# Side-chain replacements in a minibinder against free methionine-R-sulfoxide reductase

The target was free methionine-R-sulfoxide reductase.

Target sequence: MYDFRPDAALPKPELYRDLLQAADALTENEPDAIANMANVAALMAEYLPHLNWAGFYRVVGDELILGPFIGRPACIRIAMGAGVCGTAAATATTQLVEDVHAFPGHIACDAASRSELVVPVRKGAGVVAVIDLDSPELARFDAEDAAGIEALAEMLSHRI

Starting binder sequence: EVDYSKITSAELIRPSKPKGDFELYAFKVSFEDDDNEYAIALIKRNGKYYFIMVNIKTGINVAHEEITKEEFDEILKILEEKQ

Predicted structure:
């Protein structure tokens, strides 16, 4: 099917360019949102080092519900506005968190997580999902990660 | 802490679609003499009210707290007037 081979030695902008190209190729002709989220979760886990969780939460009414992911079992439901994911969804803004233990109202779905990047996937005026990346390392994510995942989320607005 | 009189723009970025005891409003807000943009979310859920404010550029959570209904109504009115 696809034979994408990440090069983790690449600088982040180039790594995210390659990730985005792989995700675009996998999703461009697939109409099913669950399939696309599942494949993109796998790509993120493959391309991005030092993650303990990579995946999606889907916005359904007043809550976020667990979507496809790679990692340990996670919280199934998160209230809108609660935790890092709920904040990203409610405000429609990227949450770049250096230390999850310092985040007000953090929801510890995996005790190993120390830093987190959550990026909303917008569709029209709404938020349909969030991309959630966790790492056991403090400050694993920076502005280049945020920009890369934001570009991915923009592309996915048409695919999920 | 937030000086709403200094707001130079407010733009609704999440329209409310009430469903039972749930409401969500989110505004992109700029302040005079401040180069940052902020997102403010107002949430009503199960009879409780919440205020969230984040710096959009940095992702820093500026406020994340439960508020009273009176505070919720007042803040929402101010933001709608600045829109």
């Amino acid at each position: 099917m696809y034979d994408f081979r990440p090069d983790a030695a690449l600088p982040k902008p180039e790594l995210y360019r390659d990730l985005l190209q792989a995700a675009d190729a996998l999703t461009e002709n697939e109409p099913d949102a669950i399939a696309n989220m599942a494949n993109v979760a796998a790509l993120m886990a493959e391309y991005l080092p030092h993650l303990n969780w990579a995946g999606f939460y889907r916005v359904v009414g007043d809550e976020l519900i667990l979507g496809p992911f790679i990692g340990r079992p996670a919280c199934i439901r998160i209230a809108m506005g609660a935790g890092v994911c709920g904040t990203a969804a409610a405000t429609a803004t990227t949450q770049l968190v250096e230390d999850v233990h310092a985040f007000p109202g953090h929801i510890a779905c995996d005790a190993a997580s120390r830093s987190e990047l959550v990026v909303p996937v917008r569709k029209g005026a709404g938020v349909v999902a969030v991309i959630d990346l966790d790492s056991p390392e403090l400050a694993r994510f920076d502005a280049e990660d945020a920009a890369g995942i934001e570009a991915l989320a923009e592309m996915l607005s048409h695919r999920i | 802490e937030v000086d709403y009189s200094k707001i130079t723009s407010a733009e609704l970025i999440r329209p409310s679609k009430p469903k039972g005891d749930f409401e969500l409003y989110a505004f992109k807000v700029s302040f005079e003499d401040d180069d940052n943009e902020y997102a403010i979310a107002l949430i009503k859920r199960n009879g409780k009210y919440y205020f969230i404010m984040v710096n959009i550029k940095t992702g820093i959570n500026v406020a994340h707290e439960e508020i009273t209904k009176e505070e919720f109504d007042e803040i929402l009115k101010i933001l709608e007037e600045k829109q």

All structures and binding effects described here were computed rather than measured.

## 1. R45M and V54N

In the starting binder, the first parent, R45 on strand 3 lay against target A79, and V54 on strand 4 against target T91 and T93. With R45M and V54N, predicted binding fell sharply, and the variant was discarded. M45 still reached target A79 and N54 hydrogen-bonded to target T93, so the contacts did not reveal which replacement was responsible.

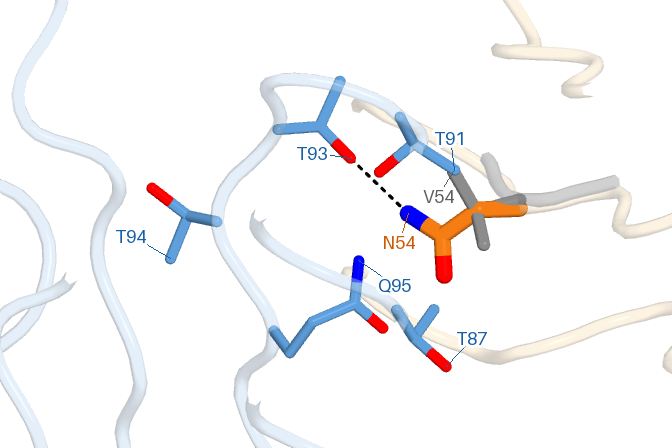
V54N near target T91, T93 and Q95, with the old side chain gray, the new one orange and target residues blue. Only one of the repeated predictions is pictured each time, with dashes for its possible hydrogen bonds; the text goes by what most predictions agree on, which may be fewer bonds.

## 2. F22M

Binder F22, on strand 2, rested on target D62 and M80. F22M was likely a wash and was not retained. Methionine touched the same pair, suggesting that a flexible hydrophobic chain could stand in for the ring.

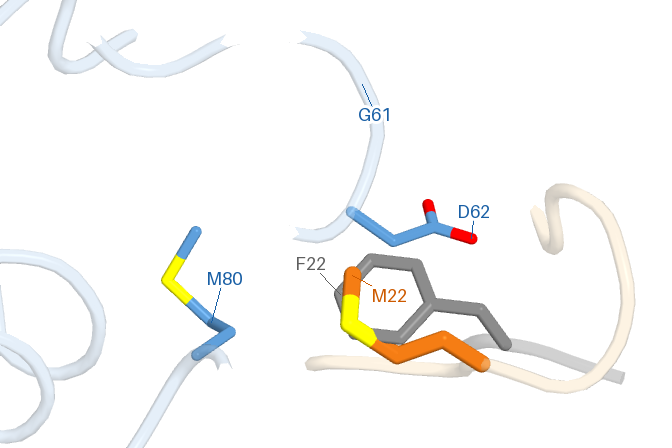
F22M beside target D62 and M80.

## 3. L24M and R45M

Binder L24, on strand 2, touched target M80 and A90, while binder R45 met target A79. L24M with R45M was predicted to render the binder far less potent at binding, and the parent stood. Both methionines kept these contacts, leaving the loss unexplained. R45M, now shared by two poor variants, was suspect but had not been isolated.

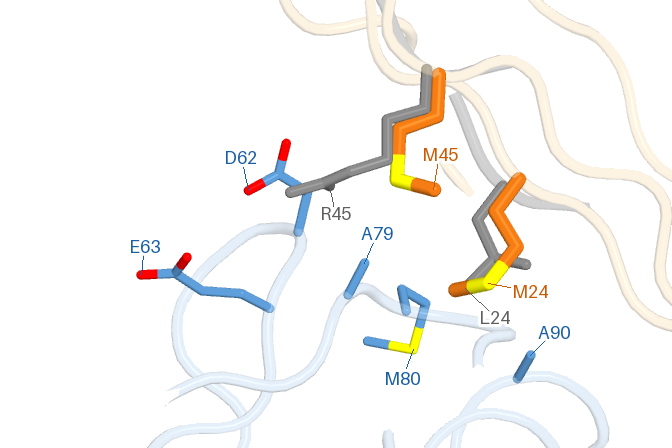
R45M and L24M with target A79, M80 and A90.

## 4. R14P and N61Q

On binder strand 1, R14 hydrogen-bonded to the backbone of target A89 and touched target A92 and V127; on strand 5, N61 met target F103. The model indicated impaired binding for R14P with N61Q, and neither was kept.

P14 touched target A125, while Q61 stayed against target F103 and hydrogen-bonded to target T87. Binder H64 lost its own bond to that threonine, and binder P15 and L24 parted from target A125 and M80, respectively. Proline may have distorted the strand, or glutamine may have competed with the histidine.

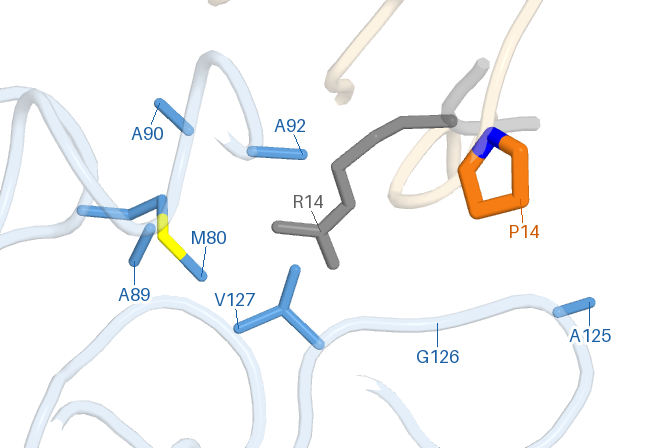
R14P near target A89, A92, A125 and V127.

## 5. A39Q

Binder A39, on strand 3, sat against target T91. Versus the parent, A39Q was predicted to bind far worse and was dropped. Q39 met target T93, which binder V54 and I56 ceased to touch, and binder R14 left target A92. The long side chain probably crowded its neighbours, at a cost that a new hydrogen bond from binder N61 to target Q95 did not offset.

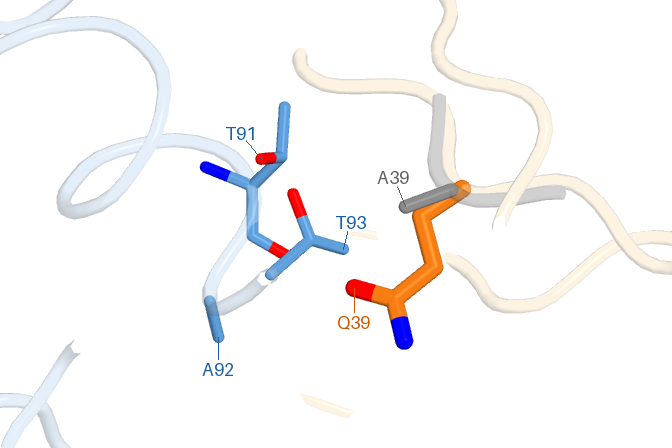
A39Q beside target T91, A92 and T93.

## 6. G59K and N61T

On binder strand 5, G59 only grazed target T94, Q95 and L96, and N61 touched target F103. With G59K and N61T, predicted binding went up, and this variant became the parent.

K59 lay against target T94, L96 and A146. T61 hydrogen-bonded to target Q95 while still touching target F103, although binder V54 lost contact with target T93. Lysine's long aliphatic stem plausibly filled space that glycine had left empty, and threonine offered both a hydroxyl and a methyl group, but their contributions could not be separated.

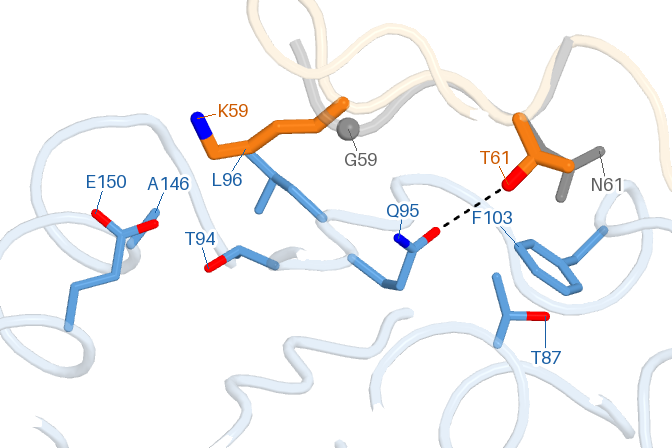
G59K and N61T with target T94, Q95, L96, F103 and A146.

## 7. V54T

In the new parent, V54 touched target T91 and Q95. V54T was likely an improvement and was carried forward. T54 hydrogen-bonded to target Q95. Binder K59 gained a backbone-to-backbone hydrogen bond with target L96 and a salt bridge with target E150, and binder H64 reached target F103. Threonine presumably preserved valine's strand-favoring branched shape while giving the glutamine a polar partner.

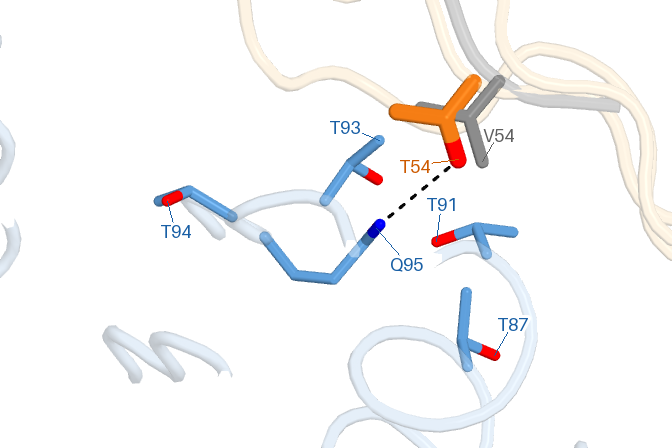
V54T near target T91, T93 and Q95.

## 8. F22Y and A39N

Binder F22 lay on target D62 and M80, whereas binder A39 now only brushed target T91 and T93. F22Y with A39N left the binder neither more nor less potent in predicted binding, and the parent was retained. Y22 kept both partners, N39 hydrogen-bonded to target T93, and binder T54 also touched that residue. Asparagine, shorter than glutamine, may have fitted more easily at position 39, though the parent also differed.

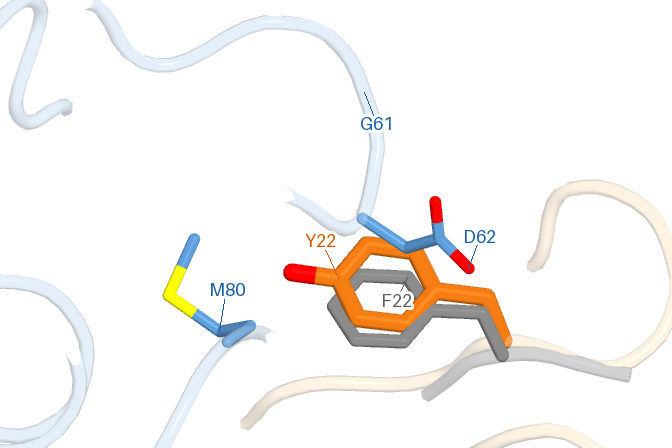
F22Y beside target D62 and M80.

## 9. K19R and H64N

Binder K19, in a loop, had no lasting target contact. H64, on binder strand 5, hydrogen-bonded to target T87 and the backbone of target G81, and touched target F103 and P104. The model returned essentially unaltered binding for K19R with H64N, and neither was adopted.

R19 merely skimmed target G61. N64 kept every contact except that with target F103, so its amide apparently reproduced histidine's polar role. Binder A39 and T61 gained contacts with target T91 and T87, respectively, while binder K59 lost its salt bridge.

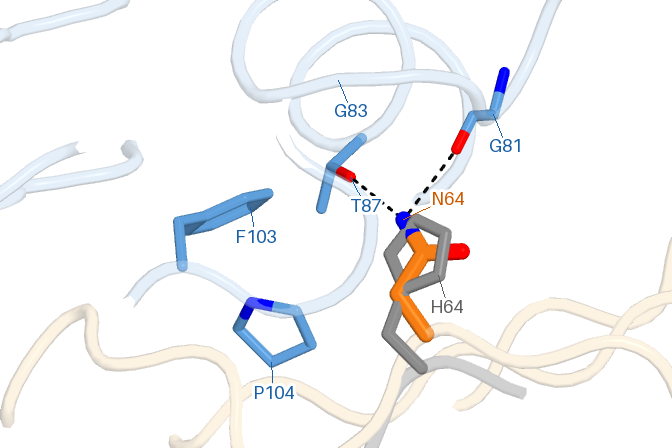
H64N with target G81, T87, F103 and P104.

## 10. R14V and I56S

Binder R14 bonded to the backbone of target A89 and touched target V127; I56, in a binder loop, rested on target T93. R14V with I56S was predicted to bind about as well as the parent, which remained in place. Both new residues made only glancing contacts. Binder T54 and H64 settled against target T93 and T87, respectively, and binder K59 left target A146. Neither original side chain therefore seemed essential.

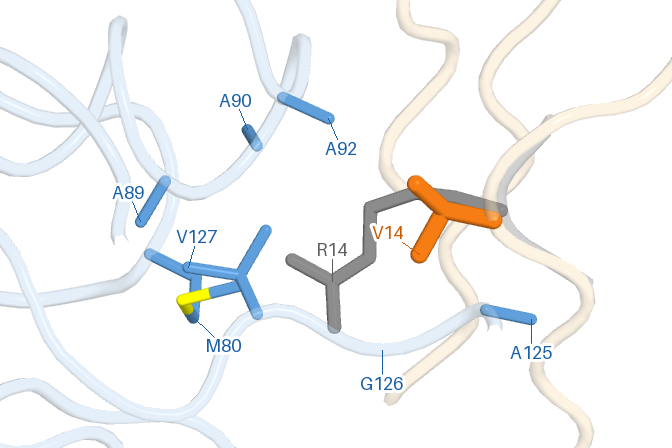
R14V near target A89, A92, A125 and V127.

## 11. L24V and I43L

Binder L24 touched target M80 and A90, while I43 on strand 3 scarcely reached target M80, G81 and A90. With L24V and I43L, predicted binding stayed put, as did the parent. V24 kept only target A90, but L43 took up target M80, perhaps in compensation. Binder F22, A26 and A39 added contacts with target G61, T91 and T93, respectively.

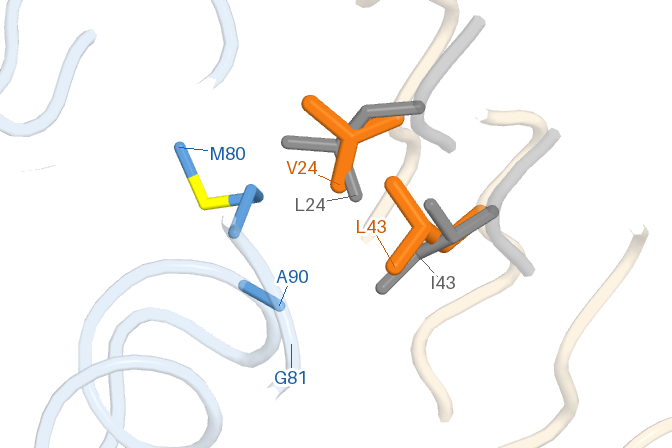
L24V and I43L beside target M80, G81 and A90.

## 12. A41K

Binder A41, on strand 3, sat against target A90 and T91. A41K was likely a severe setback and was rejected. No reliable bound arrangement emerged, so new contacts could not be assigned. A space suited to a methyl group probably could not hold a long, charged side chain.

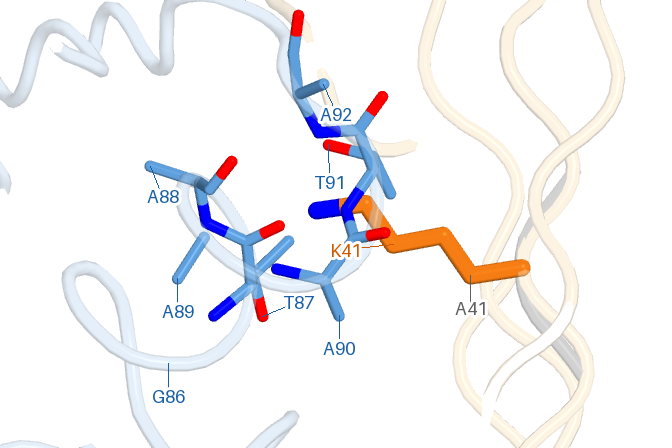
A41K laid onto the parent's pose, near target A90 and T91.

## 13. H64N

Binder H64, which contacted target G81, T87, F103 and P104, was now replaced alone. H64N was expected to render the binder neither more nor less potent at binding and was not kept. Both hydrogen bonds and the contact with target P104 survived, and binder A39, I43 and T61 gained packing. The contact with target F103 and the salt bridge from binder K59 to target E150 disappeared, suggesting that these were minor or readily offset.

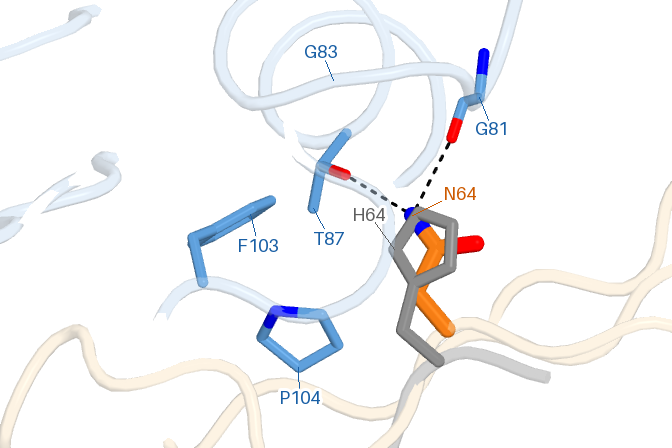
H64N near target G81, T87, F103 and P104.

## 14. A41I and I52R

Binder A41 faced target A90 and T91, and I52 on strand 4 covered target G81 and T91. The model indicated greatly impaired binding for A41I with I52R, and the pair was discarded. The variant could not be placed on the target with confidence. Extra bulk at position 41, a buried charge at 52, or both may have prevented a close fit.

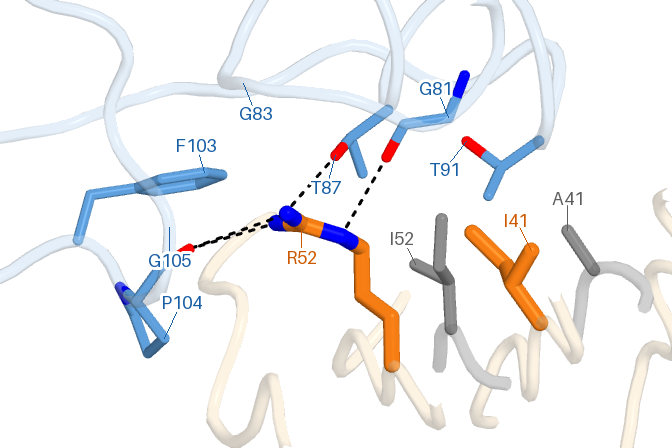
I52R and A41I with target G81, T87 and T91.

## 15. R45F

Binder R45 still lay against target A79. Versus the parent, R45F was predicted to bind far worse and was dropped. F45 lost that contact and only grazed target D62. Since both variants carrying M45 had also fared badly while keeping the contact, arginine's charge may have mattered near the acidic target D62 and E63, although no salt bridge was identified there.

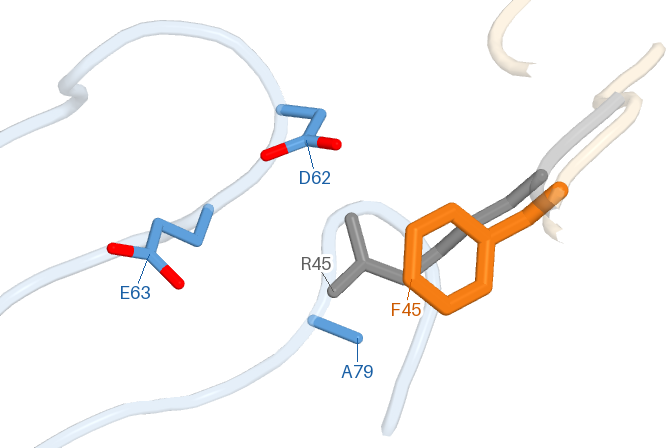
R45F beside target D62, E63 and A79.

## 16. A39E and H64Q

Binder A39 lightly touched target T91 and T93, while binder H64 bonded to target G81 and T87 and rested on target F103 and P104. With A39E and H64Q, predicted binding dropped steeply, and the parent stood. The modelled complex was too uncertain to yield contacts. Glutamate may have crowded position 39 as glutamine seemed to, but an effect of H64Q could not be excluded.

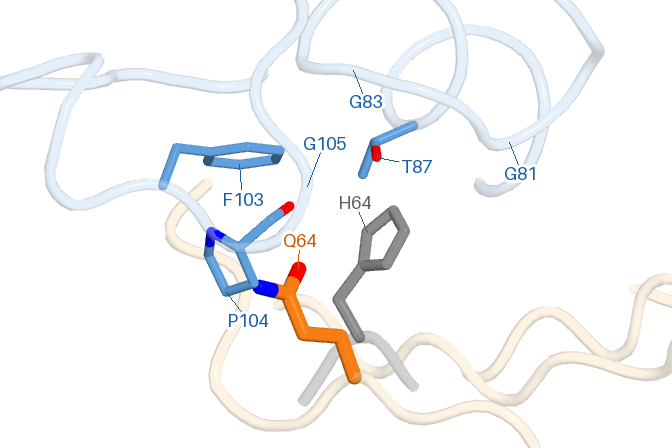
H64Q laid onto the parent's pose, near target G81, T87 and P104.

## 17. I13L

Binder I13, on strand 1, made a backbone hydrogen bond to target R122. I13L was likely a wash and was not adopted. L13 had only faint contact with target T91, R122 and A125, which suggested that the bond had contributed little.

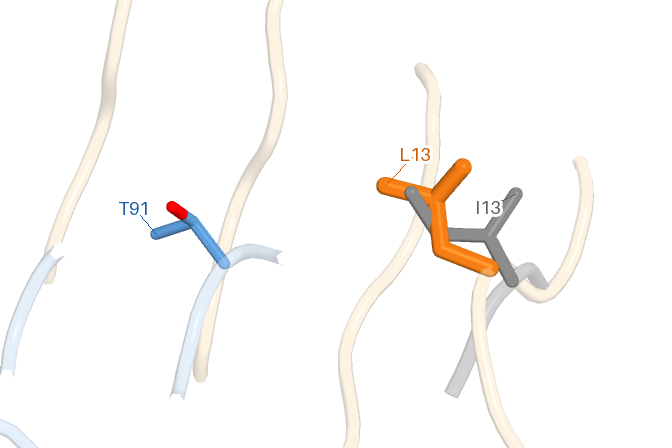
I13L near target T91.

## The final design and what the predictions favored

The best design was variant 7, which carried V54T, G59K and N61T. It was predicted to bind far better than the starting binder, and its interface was modelled with confidence.

Final binder sequence: EVDYSKITSAELIRPSKPKGDFELYAFKVSFEDDDNEYAIALIKRNGKYYFIMTNIKTKITVAHEEITKEEFDEILKILEEKQ

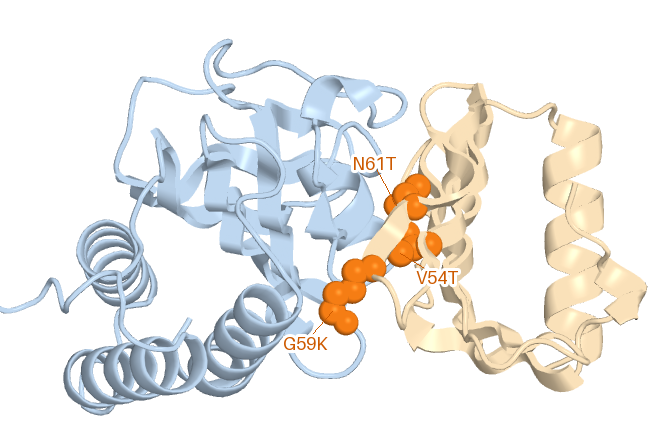
The final complex, with the target pale blue, the binder pale orange and the side chains that differ from the start as orange spheres.

The predictions favored a binder whose strands 4 and 5 engaged target T94 to L96. Threonines at binder positions 54 and 61 hydrogen-bonded to target Q95, and a long lysine at 59 lay across target T94, L96 and A146. Of these, only T54 was isolated as a gain. Binder position 64 suited histidine or asparagine, both of which bonded to target G81 and T87.

Against target G81, A90 and T91, the favored arrangement was a small alanine at binder position 41 and a hydrophobic isoleucine at 52, although the latter was never varied alone. Arginine was preferred at binder position 45, and a short side chain at 39. Binder position 22 accepted aromatic residues or methionine over target M80, and the replacements tried at 13, 19, 43 and 56 were tolerated, as was valine at 14 or 24, mostly in pairs.

The predictions argued most directly against lysine at binder position 41, glutamine at 39 and phenylalanine at 45. On the weaker evidence of paired replacements, they also advised avoiding methionine at 45, glutamate at 39, isoleucine at 41, arginine at 52 and proline at 14.